A lone tryptophan sits on a helix at one side of the target's binding site, beside a stretch of β-strands. The target is a SAM-dependent methyltransferase TRM5/TYW2-type domain-containing protein, and the binder is a 71-residue minibinder that pairs two of its own strands with the target's. All structures and effects here come from computation, not from experiment.

Target sequence: MTLKELLKKKLTESELSLIPTSFDIVGSKEKAVAIIDIPKELEGKESLIGKALMKKHKNVKTVLKKLSPIKGVHRTRDYAVITGNKNTEVTHVENGCRFLLDPQIAYFSTRESTERMRIVEKVREGETVMIFFAGVGPFAIEIEKKAKPEKIVAIEINPSAVQYFWKNIKLNKS

Starting binder: MVEIEIHVLPETDEIVAIVRNARDLREAVRELRRRFADLFGDRAVRIEITRDEVIRTFRGDGRRIRFRRPR

Here is the predicted structure of the unmutated complex.
Amino acid sequence: MTLKELLKKKLTESELSLIPTSFDIVGSKEKAVAIIDIPKELEGKESLIGKALMKKHKNVKTVLKKLSPIKGVHRTRDYAVITGNKNTEVTHVENGCRFLLDPQIAYFSTRESTERMRIVEKVREGETVMIFFAGVGPFAIEIEKKAKPEKIVAIEINPSAVQYFWKNIKLNKS
Amino acid sequence: MVEIEIHVLPETDEIVAIVRNARDLREAVRELRRRFADLFGDRAVRIEITRDEVIRTFRGDGRRIRFRRPR
């Protein structure tokens, strides 16, 4: 059942046509955050939309509305909590690795796992790998776990992302 | 001859550079620093991961944190 189908009897046809067809869910089976871009015309319906998302996805404990594009040197996005818990820290699983992150603090894209693994698979044993814009560590940790590199050098300017990256190295120790 | 294979994930701007045909680790790291020096910015944090240890270097204040990996 889609988000539109859940809202069909609660919104007008004009309002339904504005409901986003996609949204992101980041986290685990136990705790996840949904991220949605809600157009201005639906500002009066945000709570309704958020509650429908949480009803559809029982593990979603917070719904975030996008308030800005990704911006600045730290590549962060502004959000509003429209439903649920203000604590948006989650553990996300990608390619057999676990990543502690908070979408309000550090950028992470859940949509790139397949392409990320494709690149990871090009790393051979004993190689040295450098990663720029390392974020919370998806490439570094997936490469380390899947290949046996000699050394990984990862560069990240956002200090909050670095804190998560550091924790994630420990979280994914063999 | 040292070769560097570069992969870019455009949606996230993540860049992975793989060093090939280096004689040793020192040569590999030197070539990476030479070719990507402008991306090593003064305020970036460097995390280095080997089989034996993980080192975090805070470029802004020069502080280093190290722990040894279990075998």

Each trial alters the parent, meaning the best design so far. Substituted residues always belong to the binder, and the partners they touch belong to the target.

## Trial 1: The start of strand 2

What happens with D13G, E14A, L25P and R59L together? D13 forms a salt bridge with R75, and E14 forms one with R116 while resting on F139. L25 in helix 1 touches T128, E150 and K151, and loop residue R59 has no steady partner.

Predicted affinity rises, and this becomes the parent. Both salt bridges disappear, but A14 keeps F139, P25 keeps E150, and the binder's E11 and T12 gain hydrogen bonds to the target. Smaller side chains may let that loop settle, though no substitution is tested alone.

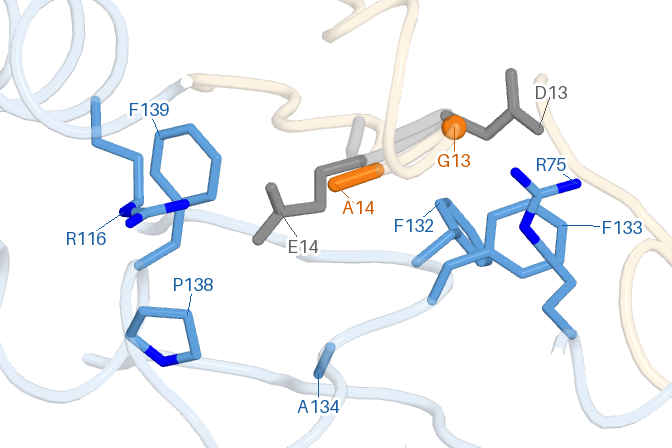
E14A and D13G near target R75, R116 and F139, with old side chains gray, new ones orange and target residues blue. In every panel, a dashed line is a polar contact in that particular model; the text follows the consensus of the predictions, so the two can differ.

## Trial 2: Both pairing strands

How do A14E, I18A and I49Q fare? A14 touches F139, and I18 lies against K122, V123 and E127. In strand 3, I49 pairs its backbone with I152 and contacts F165 and I169.

Predicted affinity falls sharply, and no reliable binding arrangement emerges. Shrinking one isoleucine and making another polar probably weakens hydrophobic packing on both strands, but the restored glutamate could also contribute.

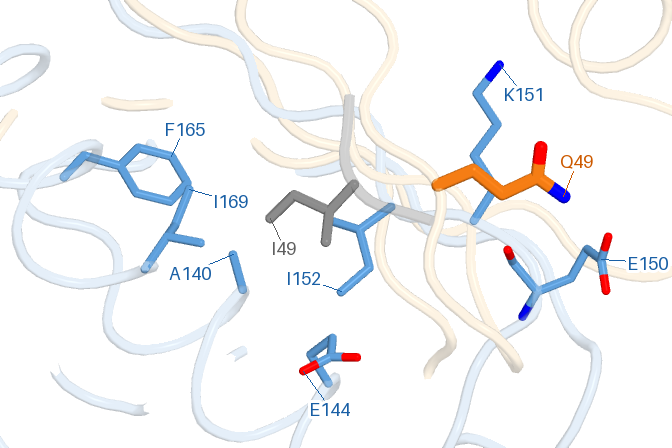
I49Q near target I152, F165 and I169, overlaid on the parent's pose.

## Trial 3: Exchanging hydrophobic shapes

What follows from E5Q, I49F and F67I? E5 in strand 1 grazes K122, I49 sits against F165 and I169, and F67 in strand 5 lies on W166 and K170.

Predicted affinity holds about level, so the parent stays. F49 keeps its partners and reaches A140 and E144, while Q5 and I67 repeat the old contacts. Positions 49 and 67 seem to accept more than one hydrophobic shape.

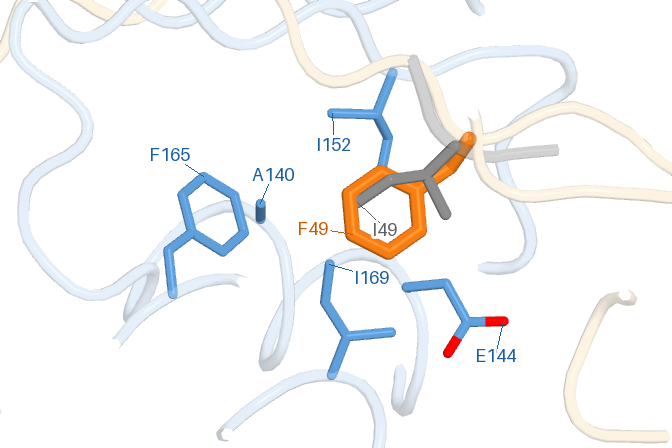
I49F among target A140, E144, I152, F165 and I169.

## Trial 4: An arginine in helix 1

What does R26A do, given that R26 has no lasting contact with the target?

There is essentially no change in predicted affinity, and the substitution is not kept. A26 also lacks a partner, so this side chain probably matters little to the interface.

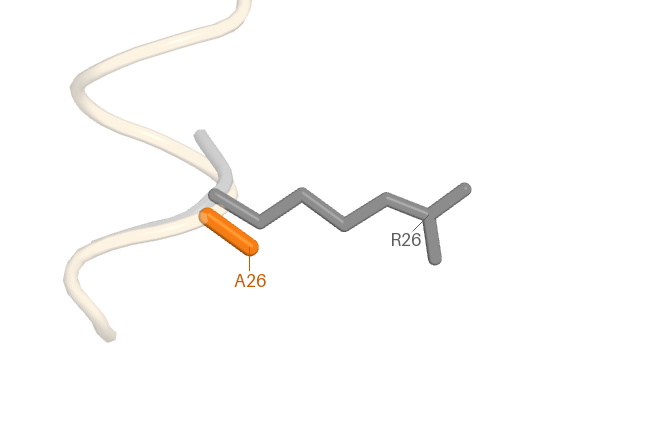
R26A, with no target residue close enough to draw.

## Trial 5: Larger side chains

What is the effect of H7M, I18W, L32Y and F67W? H7 in strand 1 touches I119 and K122, and I18 adjoins K122, V123 and E127. L32 in helix 1 rests on M130, and F67 on W166 and K170.

A large fall in predicted affinity follows, with no trustworthy model of the complex. The bigger aromatic rings may crowd the interface, but the responsible substitution cannot be identified.

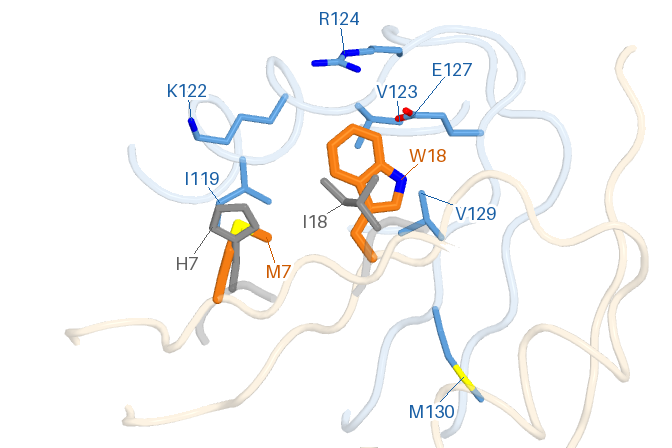
I18W and H7M near target I119, K122, V123 and E127, overlaid on the parent's pose.

## Trial 6: One ring for another

What happens when F36W replaces a loop phenylalanine that leans on the target's F132?

Predicted affinity rises, making this the new parent. W36 stays on F132, while the binder's V29 and R33 gain contact with M130 and its L39 leaves F132. The broader indole ring probably covers the target's phenylalanine better, and here the gain belongs to a single substitution.

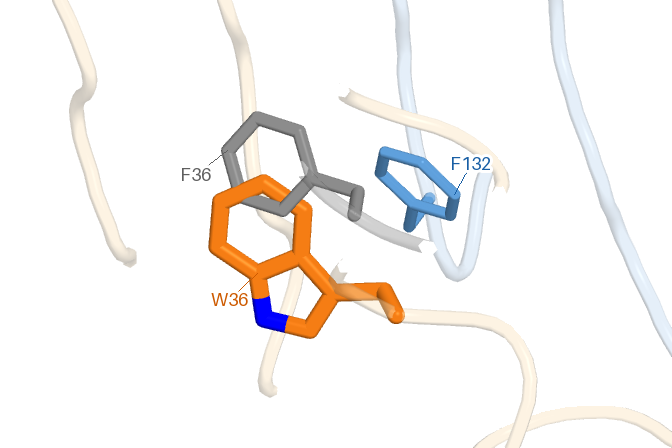
F36W beside target F132.

## Trial 7: Three separate sites

How does the design respond to T12N, E48W and F67N? Loop residue T12 hydrogen-bonds to R75 and E112 and touches Y107. E48 in strand 3 forms a salt bridge with K151 and rests on V153, while F67 covers W166 and K170.

The predicted affinity falls steeply, leaving no dependable pose to inspect. Losing the charge pair, placing a polar group against W166 and disturbing the loop are all plausible causes.

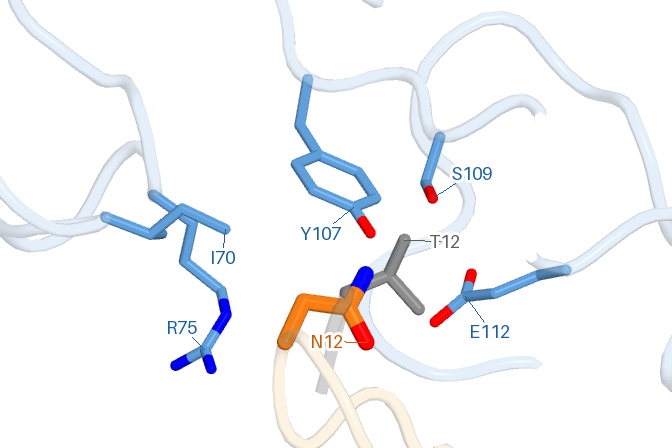
T12N near target R75, Y107 and E112.

## Trial 8: Side chains over the sheet

What comes of A17L, V29M, R43V and I47M? Strand residues A17 and I47 pair their backbones with M130 and A154 respectively, and I47 also touches F165. V29 meets M130, while loop residue R43 brushes V73, H74 and I157.

Predicted affinity falls a long way. The backbone pairing survives, L17 adds packing on M130, M29 moves to V153, V43 meets I157 and M47 reaches W166. However, the binder's W36 loses F132, suggesting that the added bulk displaces useful packing.

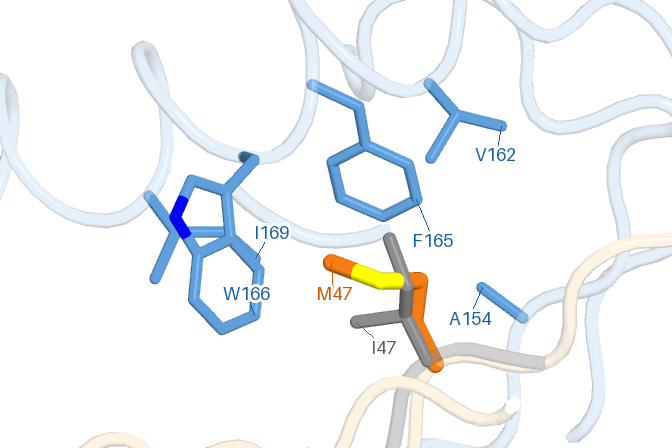
I47M near target A154, F165 and W166.

## Trial 9: More hydrophobic surface

Where do E11L, A14V and F40W lead? E11 hydrogen-bonds to R75, Y107, S109 and E112, A14 touches F139, and loop residue F40 lies on F132 and I155.

Here predicted affinity falls. L11 rests on R111 and E112, keeping only the backbone hydrogen bond to E112. V14 adds F133, but W40 loses F132. The extra hydrophobic surface may not repay the lost polar and aromatic contacts.

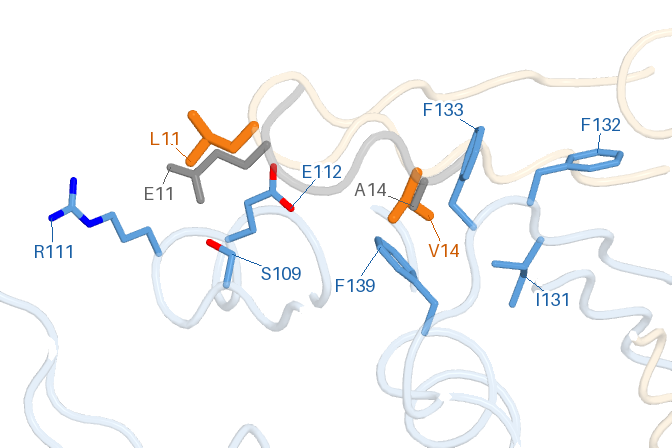
E11L and A14V near target S109, R111, E112, F133 and F139.

## Trial 10: Restoring original residues

What if G13D, P25L, W36F and L59R restore four starting residues? G13 skims R75, F132 and F133, P25 touches T128, W36 rests on F132, and L59 has no regular partner.

The result is a steep fall in predicted affinity, even though D13 regains its salt bridge with R75. L25 lies on E150 and K151, F36 stays on F132, and the binder's V29 and R33 leave M130. Only E14A now separates this variant from the start, so it cannot account for the earlier gains alone.

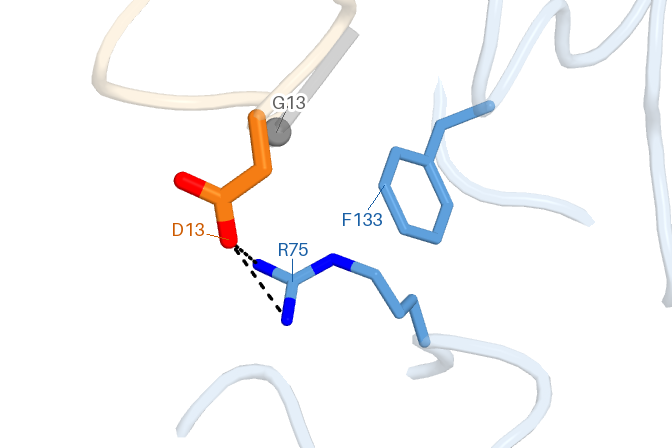
G13D near target R75 and F133.

## Trial 11: A serine in strand 1

What does L9S do to a position that contacts E112, E115, I119 and F139?

Predicted affinity barely moves, and the parent is retained. S9 still touches F139 and now hydrogen-bonds to E112. This partly acidic patch appears to suit a small polar residue about as well as leucine.

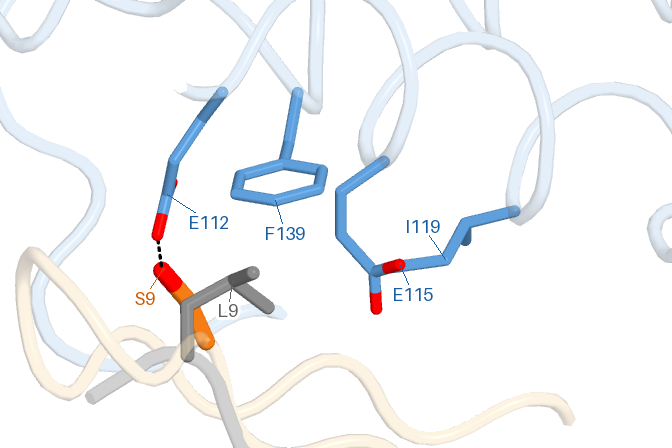
L9S among target E112, E115, I119 and F139.

## Trial 12: Changing the polar groups

How do R33K, F40R, F67Y and R69Q play out? R33 touches M130, F40 lies on F132 and I155, F67 covers W166 and K170, and R69 in the final loop forms a salt bridge with E144.

Predicted affinity falls heavily. K33 loses its partner and R40 only grazes I155. Y67 keeps the old contacts, while Q69 hydrogen-bonds to E144 and touches K173. Putting a charge beside a hydrophobic patch at position 40 is a likely cost, though the lost salt bridge may matter too.

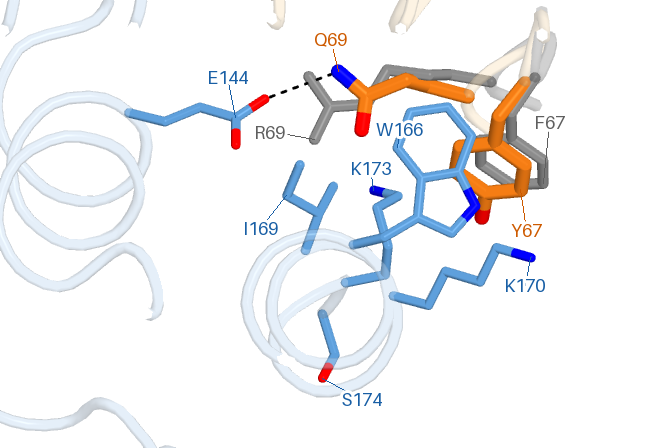
F67Y and R69Q near target E144, W166, K170 and K173.

## Trial 13: A proline in strand 3

What is the consequence of E48P, where the glutamate lies over V153 and pairs with the charge of K151?

Predicted affinity falls markedly, and the binder shifts on the target. P48 loses both partners and only brushes R75. Proline lacks a backbone NH and fits poorly within a strand, so it probably distorts the pairing edge as well as removing the salt bridge.

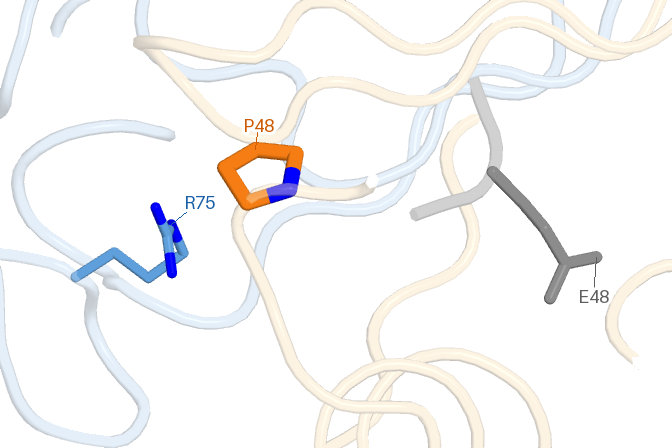
E48P near target R75, with the parent overlaid on the variant's pose.

## Trial 14: Strand, helix and loop

What results from L9Q, L32A and G41D? L9 contacts E112, E115, I119 and F139, L32 rests on M130, and loop residue G41 scarcely reaches I157.

Predicted affinity rises, and this variant takes over as parent. Q9 keeps only F139, A32 still meets M130, and D41 settles against I157. The binder's H7 gains a hydrogen bond to R118, and its E11 moves away from the like-charged E112 into a salt bridge with R77. Better charge matching may explain the gain, but no one substitution can be credited.

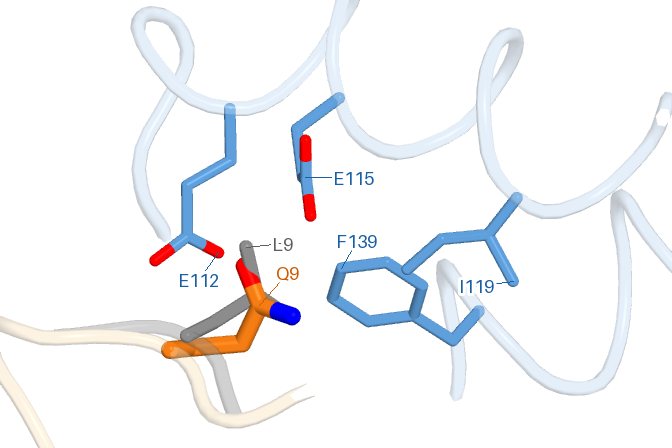
L9Q among target E112, E115, I119 and F139.

## Trial 15: Two glutamates and two other sites

What do E5L, E11S, P25K and A44L bring? E5 forms a salt bridge with K122, and E11 forms one with R77 while also engaging I70 and Y107. P25 touches E150 and K151, and loop residue A44 touches I157.

The fall in predicted affinity is large. L5 has no stable partner, S11 hydrogen-bonds to E112, K25 keeps only E150, and L44 adds I155. The loss of both salt bridges, along with the bond from the binder's H7 to R118, is a plausible explanation.

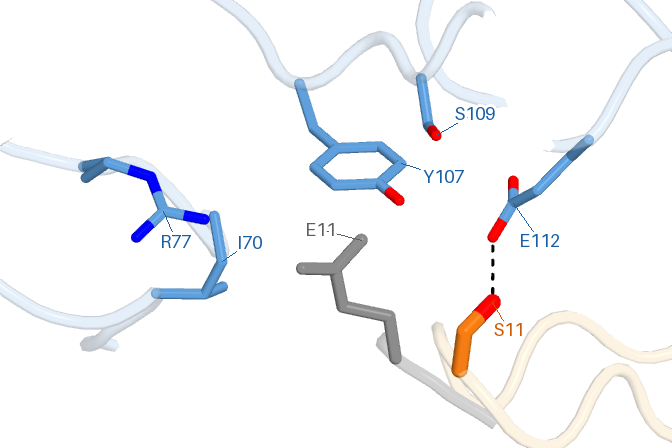
E11S near target I70, R77, Y107 and E112.

## Trial 16: The end of strand 2

What happens with R20Q? R20 forms a salt bridge with E127 and hydrogen-bonds to the backbone of K122, although it lies near the like-charged R124.

Predicted affinity falls drastically, and the binder adopts a different pose, with Q20 against V162. The shorter, neutral glutamine cannot replace the charge pair, which suggests that R20 helps fix the binder in place.

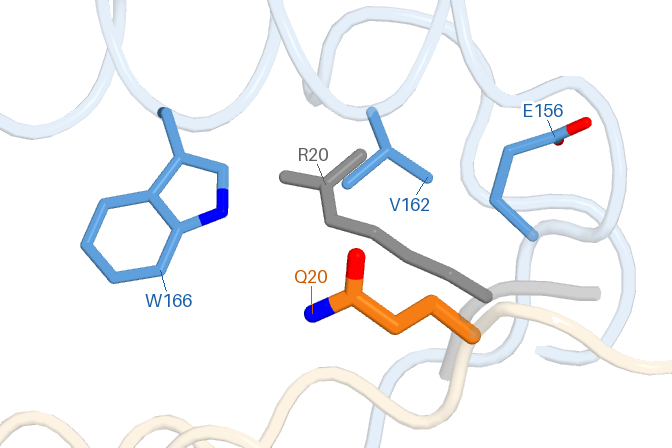
R20Q near target E156, V162 and W166, with the parent overlaid on the variant's pose.

## What the target asks of a binder

The best design comes from trial 14. It carries L9Q, D13G, E14A, L25P, L32A, F36W, G41D and R59L, and its predicted affinity is far above that of the start.

Final binder: MVEIEIHVQPETGAIVAIVRNARDPREAVREARRRWADLFDDRAVRIEITRDEVIRTFLGDGRRIRFRRPR

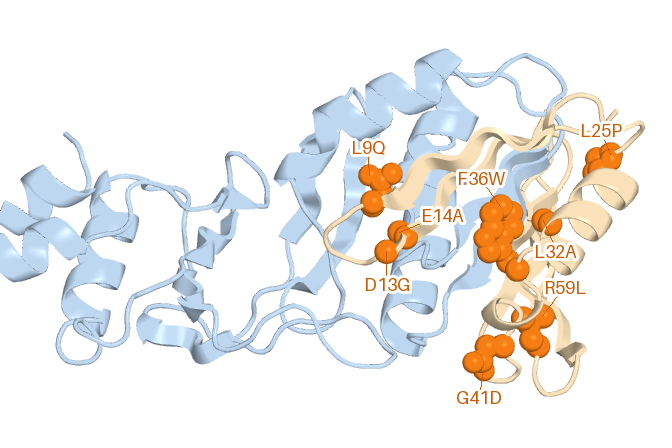
The final complex, with the target pale blue, the binder pale orange and side chains that differ from the start as orange spheres.

The predictions favor two intact pairing strands. Binder positions 15, 17 and 19 bond to the backbone of target F132, M130 and T128, and positions 45, 47 and 49 to E156, A154 and I152.

Around that frame, they favor tryptophan at binder position 36 against target F132 and arginine at 20 against E127, each supported by a single substitution. Grouped substitutions suggest keeping phenylalanine at 40, hydrophobic residues at 18, 49 and 67, and small residues at 13 and 17. They also support the binder's E5, E11, E48 and R69 opposite the target's K122, R77, K151 and E144. Position 9 accepts polar side chains, and 26 seems unimportant.

The predictions argue against proline at 48, a neutral replacement such as glutamine at 20, polar groups on the hydrophobic patches, and several bulky additions at once along the paired strands.